Interviewer: The target is the LWR-salt protein from Haloferacales, possibly just one domain of it.

Target sequence: MDSGYIFRVEFRLSPAIGSVEPHRFKTVYRHPLVAPPKDGWLFFRDWLWHGELTDRAQFRPIVSDALGVTVTNVQFSEVVISQPELECLDVAIENNLNKFGPDTSTAVRHAHLGSSIRVVDKA

Starting minibinder: NPLFNVPSEAEGGPGSPYIYEALEKLRVMSREEIIKEVKVLAKRIRREVKDKIKAELIVDIIVQLGRVIIKLQ

A model of the two together, with the target as the first chain:
Amino acid sequence: MDSGYIFRVEFRLSPAIGSVEPHRFKTVYRHPLVAPPKDGWLFFRDWLWHGELTDRAQFRPIVSDALGVTVTNVQFSEVVISQPELECLDVAIENNLNKFGPDTSTAVRHAHLGSSIRVVDKA
Amino acid sequence: NPLFNVPSEAEGGPGSPYIYEALEKLRVMSREEIIKEVKVLAKRIRREVKDKIKAELIVDIIVQLGRVIIKLQ
Repeated sequence: MDSGYIFRVEFRLSPAIGSVEPHRFKTVYRHPLVAPPKDGWLFFRDWLWHGELTDRAQFRPIVSDALGVTVTNVQFSEVVISQPELECLDVAIENNLNKFGPDTSTAVRHAHLGSSIRVVDKA
Repeated sequence: NPLFNVPSEAEGGPGSPYIYEALEKLRVMSREEIIKEVKVLAKRIRREVKDKIKAELIVDIIVQLGRVIIKLQ
């Protein structure tokens, strides 16, 4: 299973003219897990709080653009991360605590991700 | 990755059997298989569905569904 931020997404296909059904679907969207210090590594700080999107209305169009369809709903599920990636993230958080509120990497992860972390092996 | 239709809220009733068939077939196919299967489904739908406007709407949805499935891979 590839690393990433996992979202449950509802979308619709166009045109939805007339009565042709189904044209609304659910799927799983994976947003990239970016290794520190590359741009985007702070996604969890900027978009998540206690394992939920802070602003679904701002994130929804990002997913729409990525999928090329009208996304009507988006909800965070979990982050999928390997043990080495988690260790790298923790080191980066610890070295950048001034960018966060809490005073330890564990507290930072909990504040933003809650318990929504799934550690997996990569083949 | 599971791709599935939105439950009863989104459908408003029984949907087109062609779109349900496409969902089940395409979600387990590779990119190349999806491209071929969409063409096969489109040809069959145009032959079997008498209402030409409805046939093209169904085909359009299936084409878009194939594109989304490819992007999800």

Designer: The structures and effects on binding discussed here are a prediction model's estimates, not measurements.

Interviewer: The first trial is Arg44Lys, in the binder's second helix, where the arginine has no steady target contact. Does predicted binding go down?

Designer: No, it holds steady. Lysine keeps the positive charge and also stays clear of the target. The starting design remains our template, the best so far.

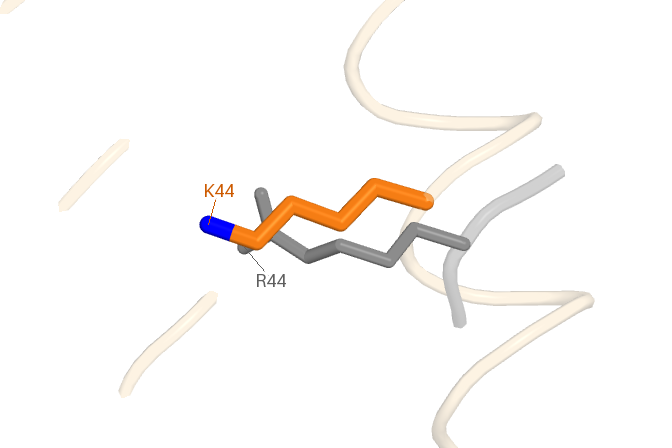
Arg44Lys, with no target residue close enough to draw; close-ups show old side chains in gray, new ones in orange and target residues in blue. These views use one predicted model apiece and draw its polar contacts as dashes; the description keeps to bonds found in a majority of the models.

Interviewer: Next come Ser16Asn, Ile58Trp and Leu72His. The binder's Ser16 makes a backbone hydrogen bond with target Glu21. In its third helix, Ile58 touches target Val20, and Leu72 touches Thr27 and Leu67. What happens to affinity?

Designer: Predicted affinity falls sharply, and no reliable binding arrangement emerges. Added bulk or polarity could spoil the hydrophobic contacts, but the mutations can't be separated.

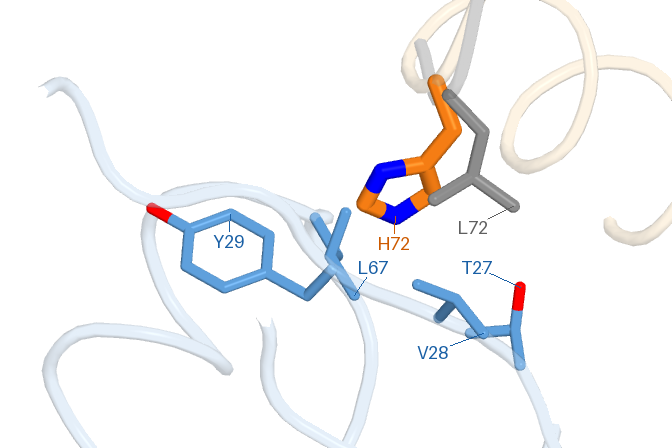
Leu72His, overlaid on the template's pose, with target Thr27, Val28, Tyr29 and Leu67.

Interviewer: Ile53, in the third helix, has no lasting target contact. Does Ile53Lys make a weaker binder?

Designer: No, a stronger one in the prediction, and it becomes the template. Lys53 doesn't engage the target either, so contacts don't explain the gain.

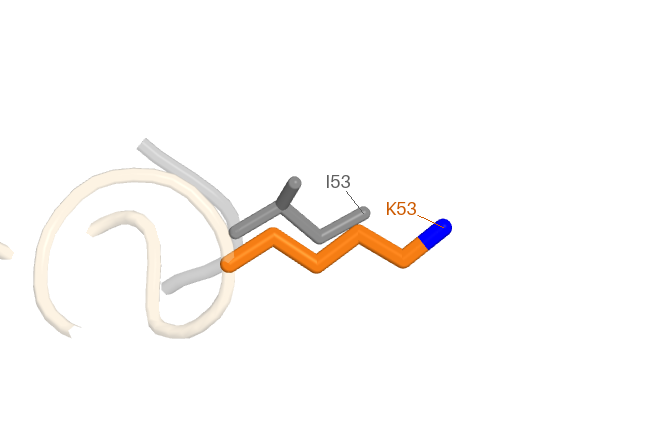
Ile53Lys, with no target residue within drawing range.

Interviewer: Now Ser16Asn, Gln64Trp and Lys71Asn. Ser16 bonds to target Glu21, Gln64 touches Leu13 and Ser14 and hydrogen-bonds to Ser14's backbone, and Lys71 rests on Leu67. Is this an improvement?

Designer: No, it's predicted to be a large step backward, with no trustworthy pose. Tryptophan may crowd the target's loop, though either asparagine could contribute.

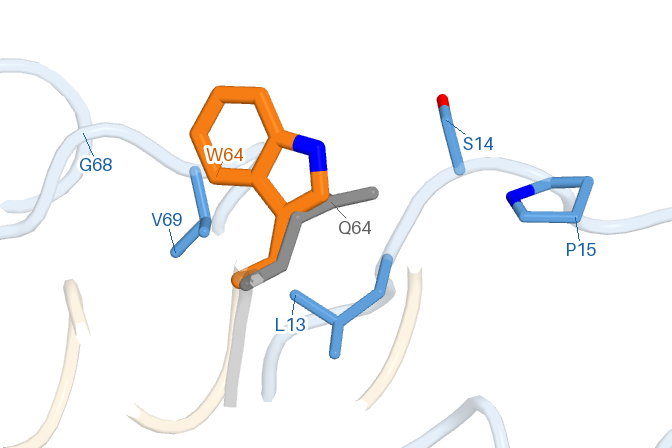
Gln64Trp with target Leu13, Ser14 and Pro15.

Interviewer: Ile19, in the binder's first helix, sits against target Pro22. What is the expected effect of Ile19Arg?

Designer: It's expected to diminish binding greatly, and the binder finds no convincing placement. A long, charged side chain probably can't settle into this nonpolar contact.

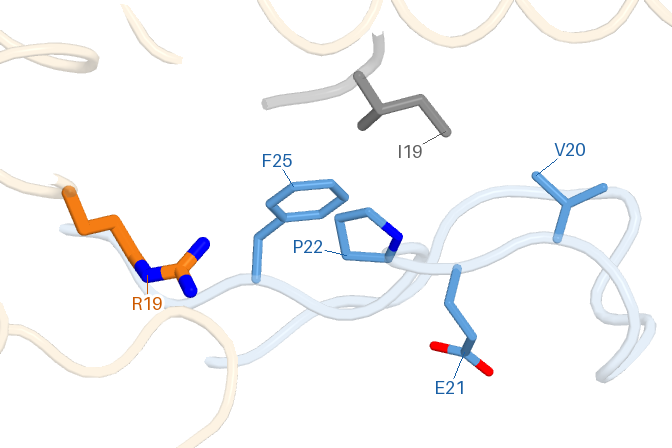
Ile19Arg, overlaid on the template's pose, with target Val20, Pro22 and Phe25.

Interviewer: Phe4, near the binder's N-terminus, has no steady target contact in this template. Does Phe4Tyr favour binding or disfavour it?

Designer: Neither, the model suggests. The added hydroxyl finds no regular partner on the target, and we keep phenylalanine.

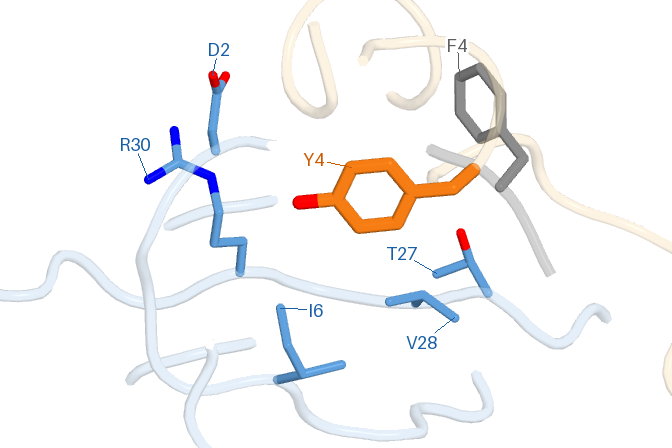
Phe4Tyr with target Thr27, Val28 and Arg30.

Interviewer: In the third helix, Leu57 touches target Val20, Leu65 touches Leu13 and Phe25, and Lys71 touches Leu67. If I introduce Leu57Tyr, Leu65Arg and Lys71Asn, does binding go down?

Designer: Yes, predicted binding drops steeply, leaving no dependable pose. Arginine between two hydrophobic residues is a plausible cause, but it isn't tested alone.

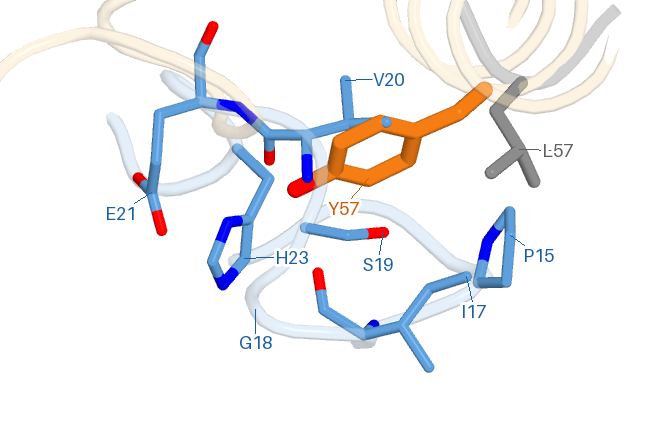
Leu57Tyr, overlaid on the template's pose, with target Pro15, Ile17 and Val20.

Interviewer: The binder's Tyr20, in the first helix, lies against target Pro22. What does Tyr20Ala do to affinity?

Designer: It lowers the computed affinity. Alanine loses the contact, and the binder shifts, its Pro7 and Ser8 finding new contacts while Gln64 stops packing against target Ser14. Aromatic rings stack well on proline, and tyrosine's particular fit may help position the binder.

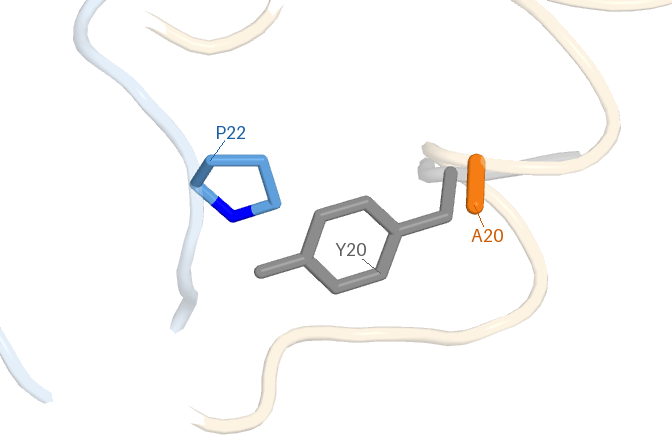
Tyr20Ala with target Pro22.

Interviewer: Back to Gln64, which touches target Leu13 and Ser14 and bonds to the latter's backbone. Does Gln64His weaken the binder?

Designer: Yes, it's predicted to be weaker. Histidine keeps only the Leu13 contact. Its rigid ring may fit against this loop less well than a flexible side chain does.

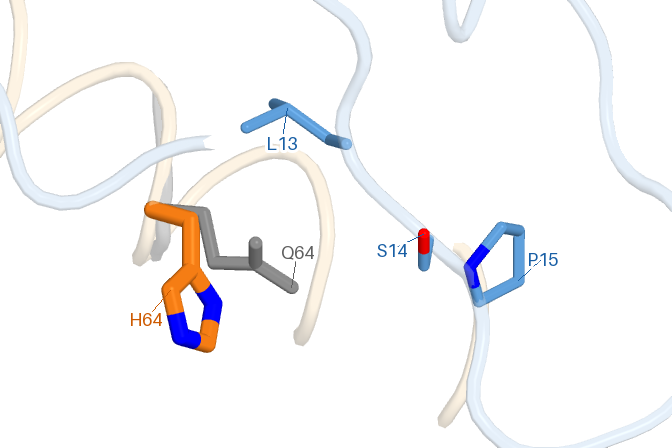
Gln64His with target Leu13, Ser14 and Pro15.

Interviewer: The binder's Leu23, in the first helix, touches target Phe25, Ile58 only grazes Val20, and Lys71 touches Leu67. Do Leu23Phe, Ile58Ala and Lys71Leu improve on the template?

Designer: No, the variant is modelled as on par, so the template stays. Phe23 and Leu71 keep those contacts, while Ala58 loses a marginal one. Position 71 may need a carbon chain more than a charge, although opposing effects could be cancelling.

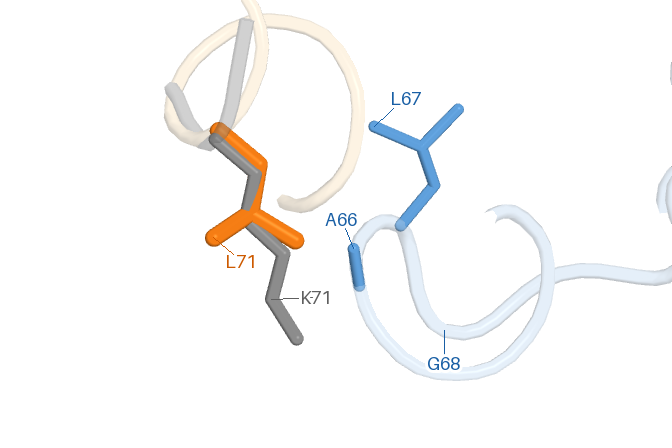
Lys71Leu with target Ala66, Leu67 and Gly68.

Interviewer: What should I expect from Tyr20Trp, again at the contact with target Pro22?

Designer: Expect diminished binding. Tryptophan only brushes the proline. Since alanine also falls short, the site seems to favor a ring of tyrosine's size and shape.

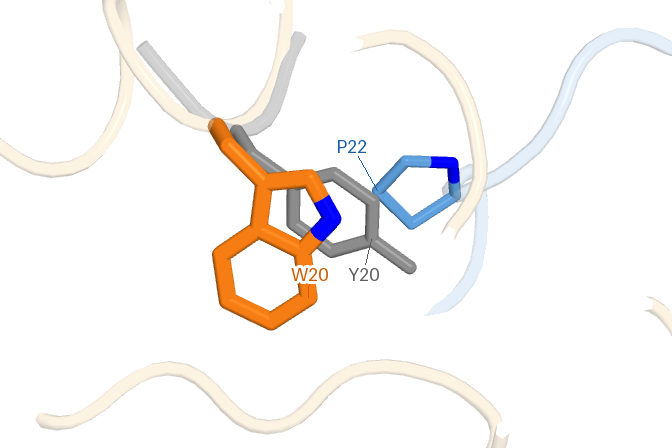
Tyr20Trp with target Pro22.

Interviewer: Take Leu23Asn, Leu57Lys and Leu72Tyr. These leucines touch target Phe25, Val20, and the Thr27 and Leu67 pair, respectively. Does the combination favour binding?

Designer: The prediction strongly disfavours it. The binder shifts: Asn23 still meets Phe25 and Lys57 touches Pro15 and Val20, but Tyr72 only skims Val28 and Tyr29. The binder's Leu65 also loses target Leu13. Disrupted hydrophobic packing is a likely cause, though no single mutation can be blamed.

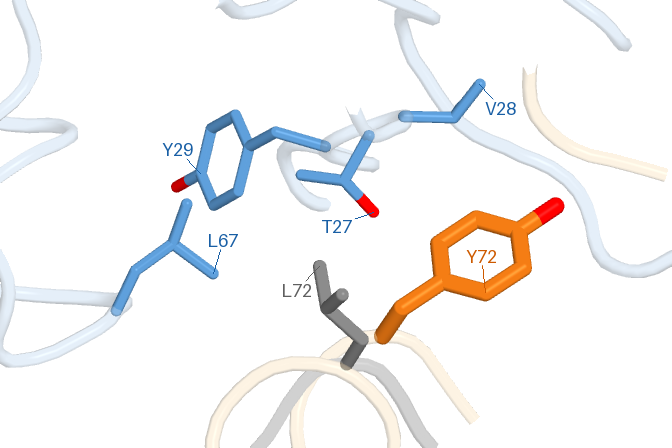
Leu72Tyr with target Thr27, Val28, Tyr29 and Leu67.

Interviewer: The binder's loop residue Glu11 touches target Glu21, Asp60 touches Pro15, and Gln64 holds Leu13 and Ser14. With Glu11Gln, Asp60Thr and Gln64Phe, does binding go down?

Designer: Yes, it drops in the model. Gln11 moves to Pro22, Thr60 loses contact, and Phe64 retains only Leu13. That fits the idea that rings sit poorly at 64, but the other mutations may matter too.

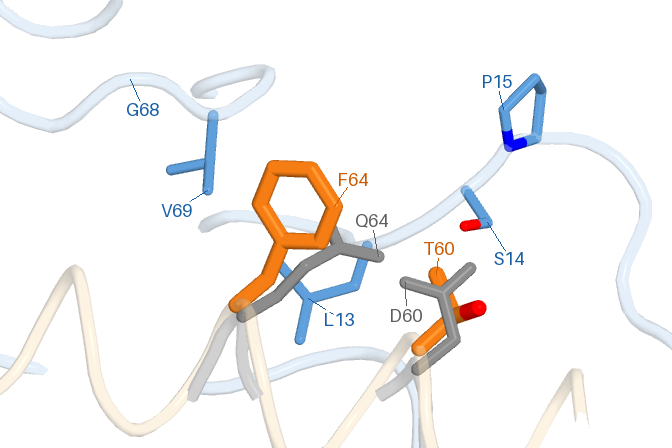
Gln64Phe and Asp60Thr with target Leu13, Ser14 and Pro15.

Interviewer: Ile35 and Arg44, in the second helix, have no steady target contacts, while Leu57 touches target Val20. What do Ile35Lys, Arg44Lys and Leu57Ala do to affinity?

Designer: They raise predicted affinity, and all three enter the template. Neither lysine engages the target, while Ala57 touches Pro15. The binder's Ile19 gains Val20, Asp60 bonds to Ala16's backbone, and Ile61 picks up packing against Ser14 as Gln64 loses it. A smaller residue at 57 may let the helix settle closer, but its contribution isn't isolated.

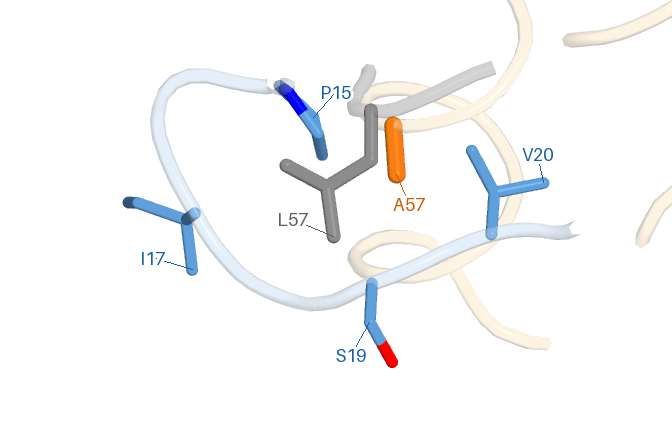
Leu57Ala with target Pro15, Ile17 and Val20.

Interviewer: Gln64 now touches target Leu13 and still bonds to Ser14's backbone. Does Gln64Leu make a weaker binder?

Designer: No, predicted binding is essentially unchanged, and glutamine stays. Leucine keeps the Leu13 contact without the hydrogen bond. In this template that bond looks dispensable, so shape may better explain the earlier results with rings.

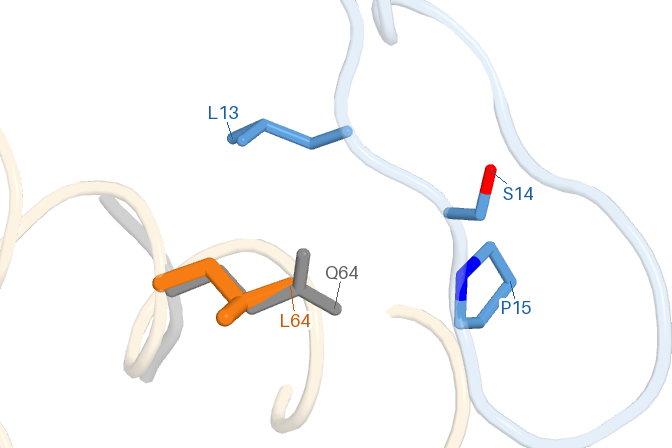
Gln64Leu with target Leu13, Ser14 and Pro15.

Interviewer: Ser8, in the binder's N-terminal strand, makes no consistent target contact. Is Ser8Ile an improvement?

Designer: Yes, a predicted improvement, and the new template. Ile8 nestles against target Phe11 and Thr27. The pose shifts, with the binder's Pro7 and Glu9 making backbone hydrogen bonds to Thr27 and Lys26. Isoleucine is hydrophobic and suits strands, so it probably anchors this segment alongside the target's strand.

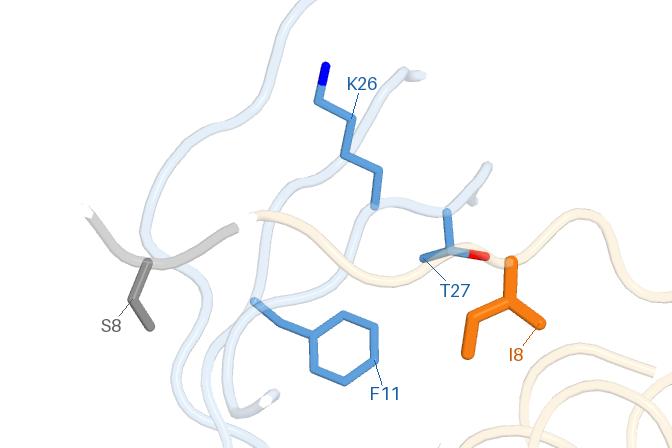
Ser8Ile, with the earlier binder overlaid on the new pose, beside target Phe11, Lys26 and Thr27.

Interviewer: Leu65 contacts target Leu13 and Phe25. What is the expected effect of Leu65Tyr?

Designer: It's expected to reduce binding. Tyrosine keeps Phe25 but loses Leu13, and the binder's Ile19 loses Phe25. The larger ring probably disturbs packing that leucine fits neatly.

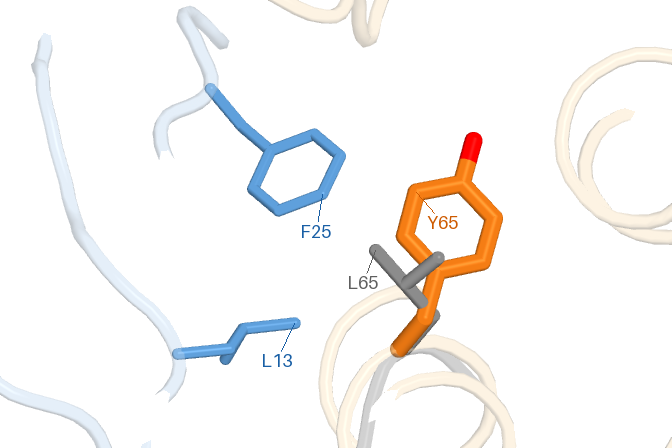
Leu65Tyr with target Leu13 and Phe25.

Interviewer: Ile19 now touches target Val20, Pro22 and Phe25, Leu65 touches Leu13 and Phe25, and Lys71 touches Leu67. Do Ile19Asp, Leu65Trp and Lys71Ala favour binding or disfavour it?

Designer: They disfavour it heavily in the prediction. Trp65 and Ala71 keep their partners, but Asp19 loses all of its own, and the binder's Pro7 and Ile8 lose target Thr27. Charge at 19 is a likely problem, as with arginine, though bulk at 65 may add to it.

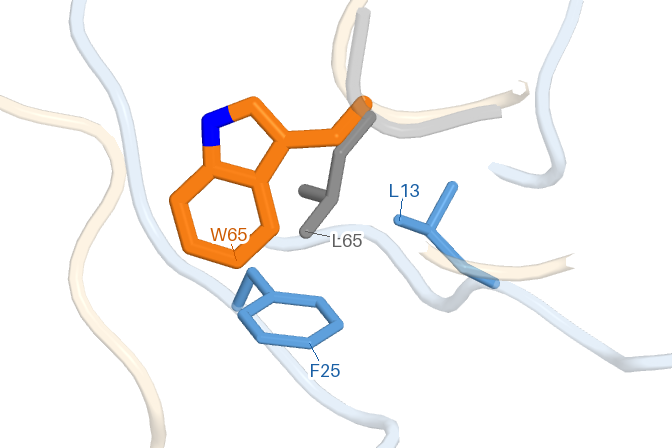
Leu65Trp with target Leu13 and Phe25.

Interviewer: Which design comes out best overall?

Designer: The template carrying Ser8Ile, Ile35Lys, Arg44Lys, Ile53Lys and Leu57Ala. It is predicted to bind far better than the start, with a confidently modelled interface.

Final sequence: NPLFNVPIEAEGGPGSPYIYEALEKLRVMSREEIKKEVKVLAKKIRREVKDKKKAEAIVDIIVQLGRVIIKLQ

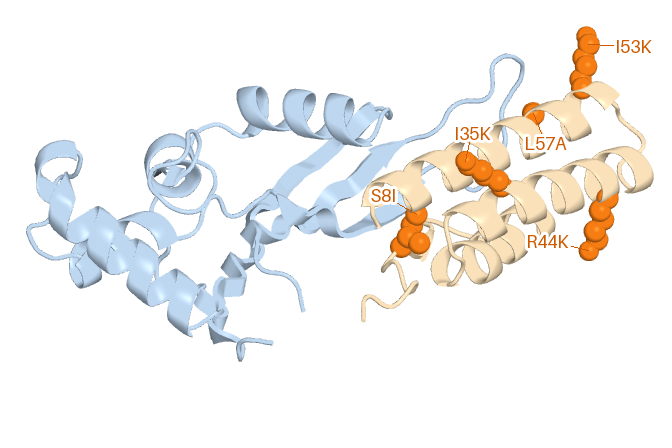
The final complex, with the target pale blue, the binder pale orange and side chains that differ from the start as orange spheres.

Interviewer: So what does this target want from a binder?

Designer: The predictions favor a strand that pairs its backbone with target Arg24 through Thr27, anchored by a hydrophobe such as Ile8 against Phe11. In the binder's first helix, they favor nonpolar Ile19 against target Val20, Pro22 and Phe25, with Tyr20 on Pro22.

The third helix supplies modestly sized hydrophobes: Ile61 against target Leu13, Pro15 and Val20, Leu65 against Leu13 and Phe25, Val68 against Phe11 and Val69, and Leu72 against Thr27 and Leu67. Position 64 takes glutamine or leucine. Alanine at 57 appears suitable, though it is only seen alongside other mutations, and lysine at 53 helps for reasons the contacts don't reveal.

The predictions argue against charge at 19, alanine or tryptophan at 20, and rings at 64 or 65.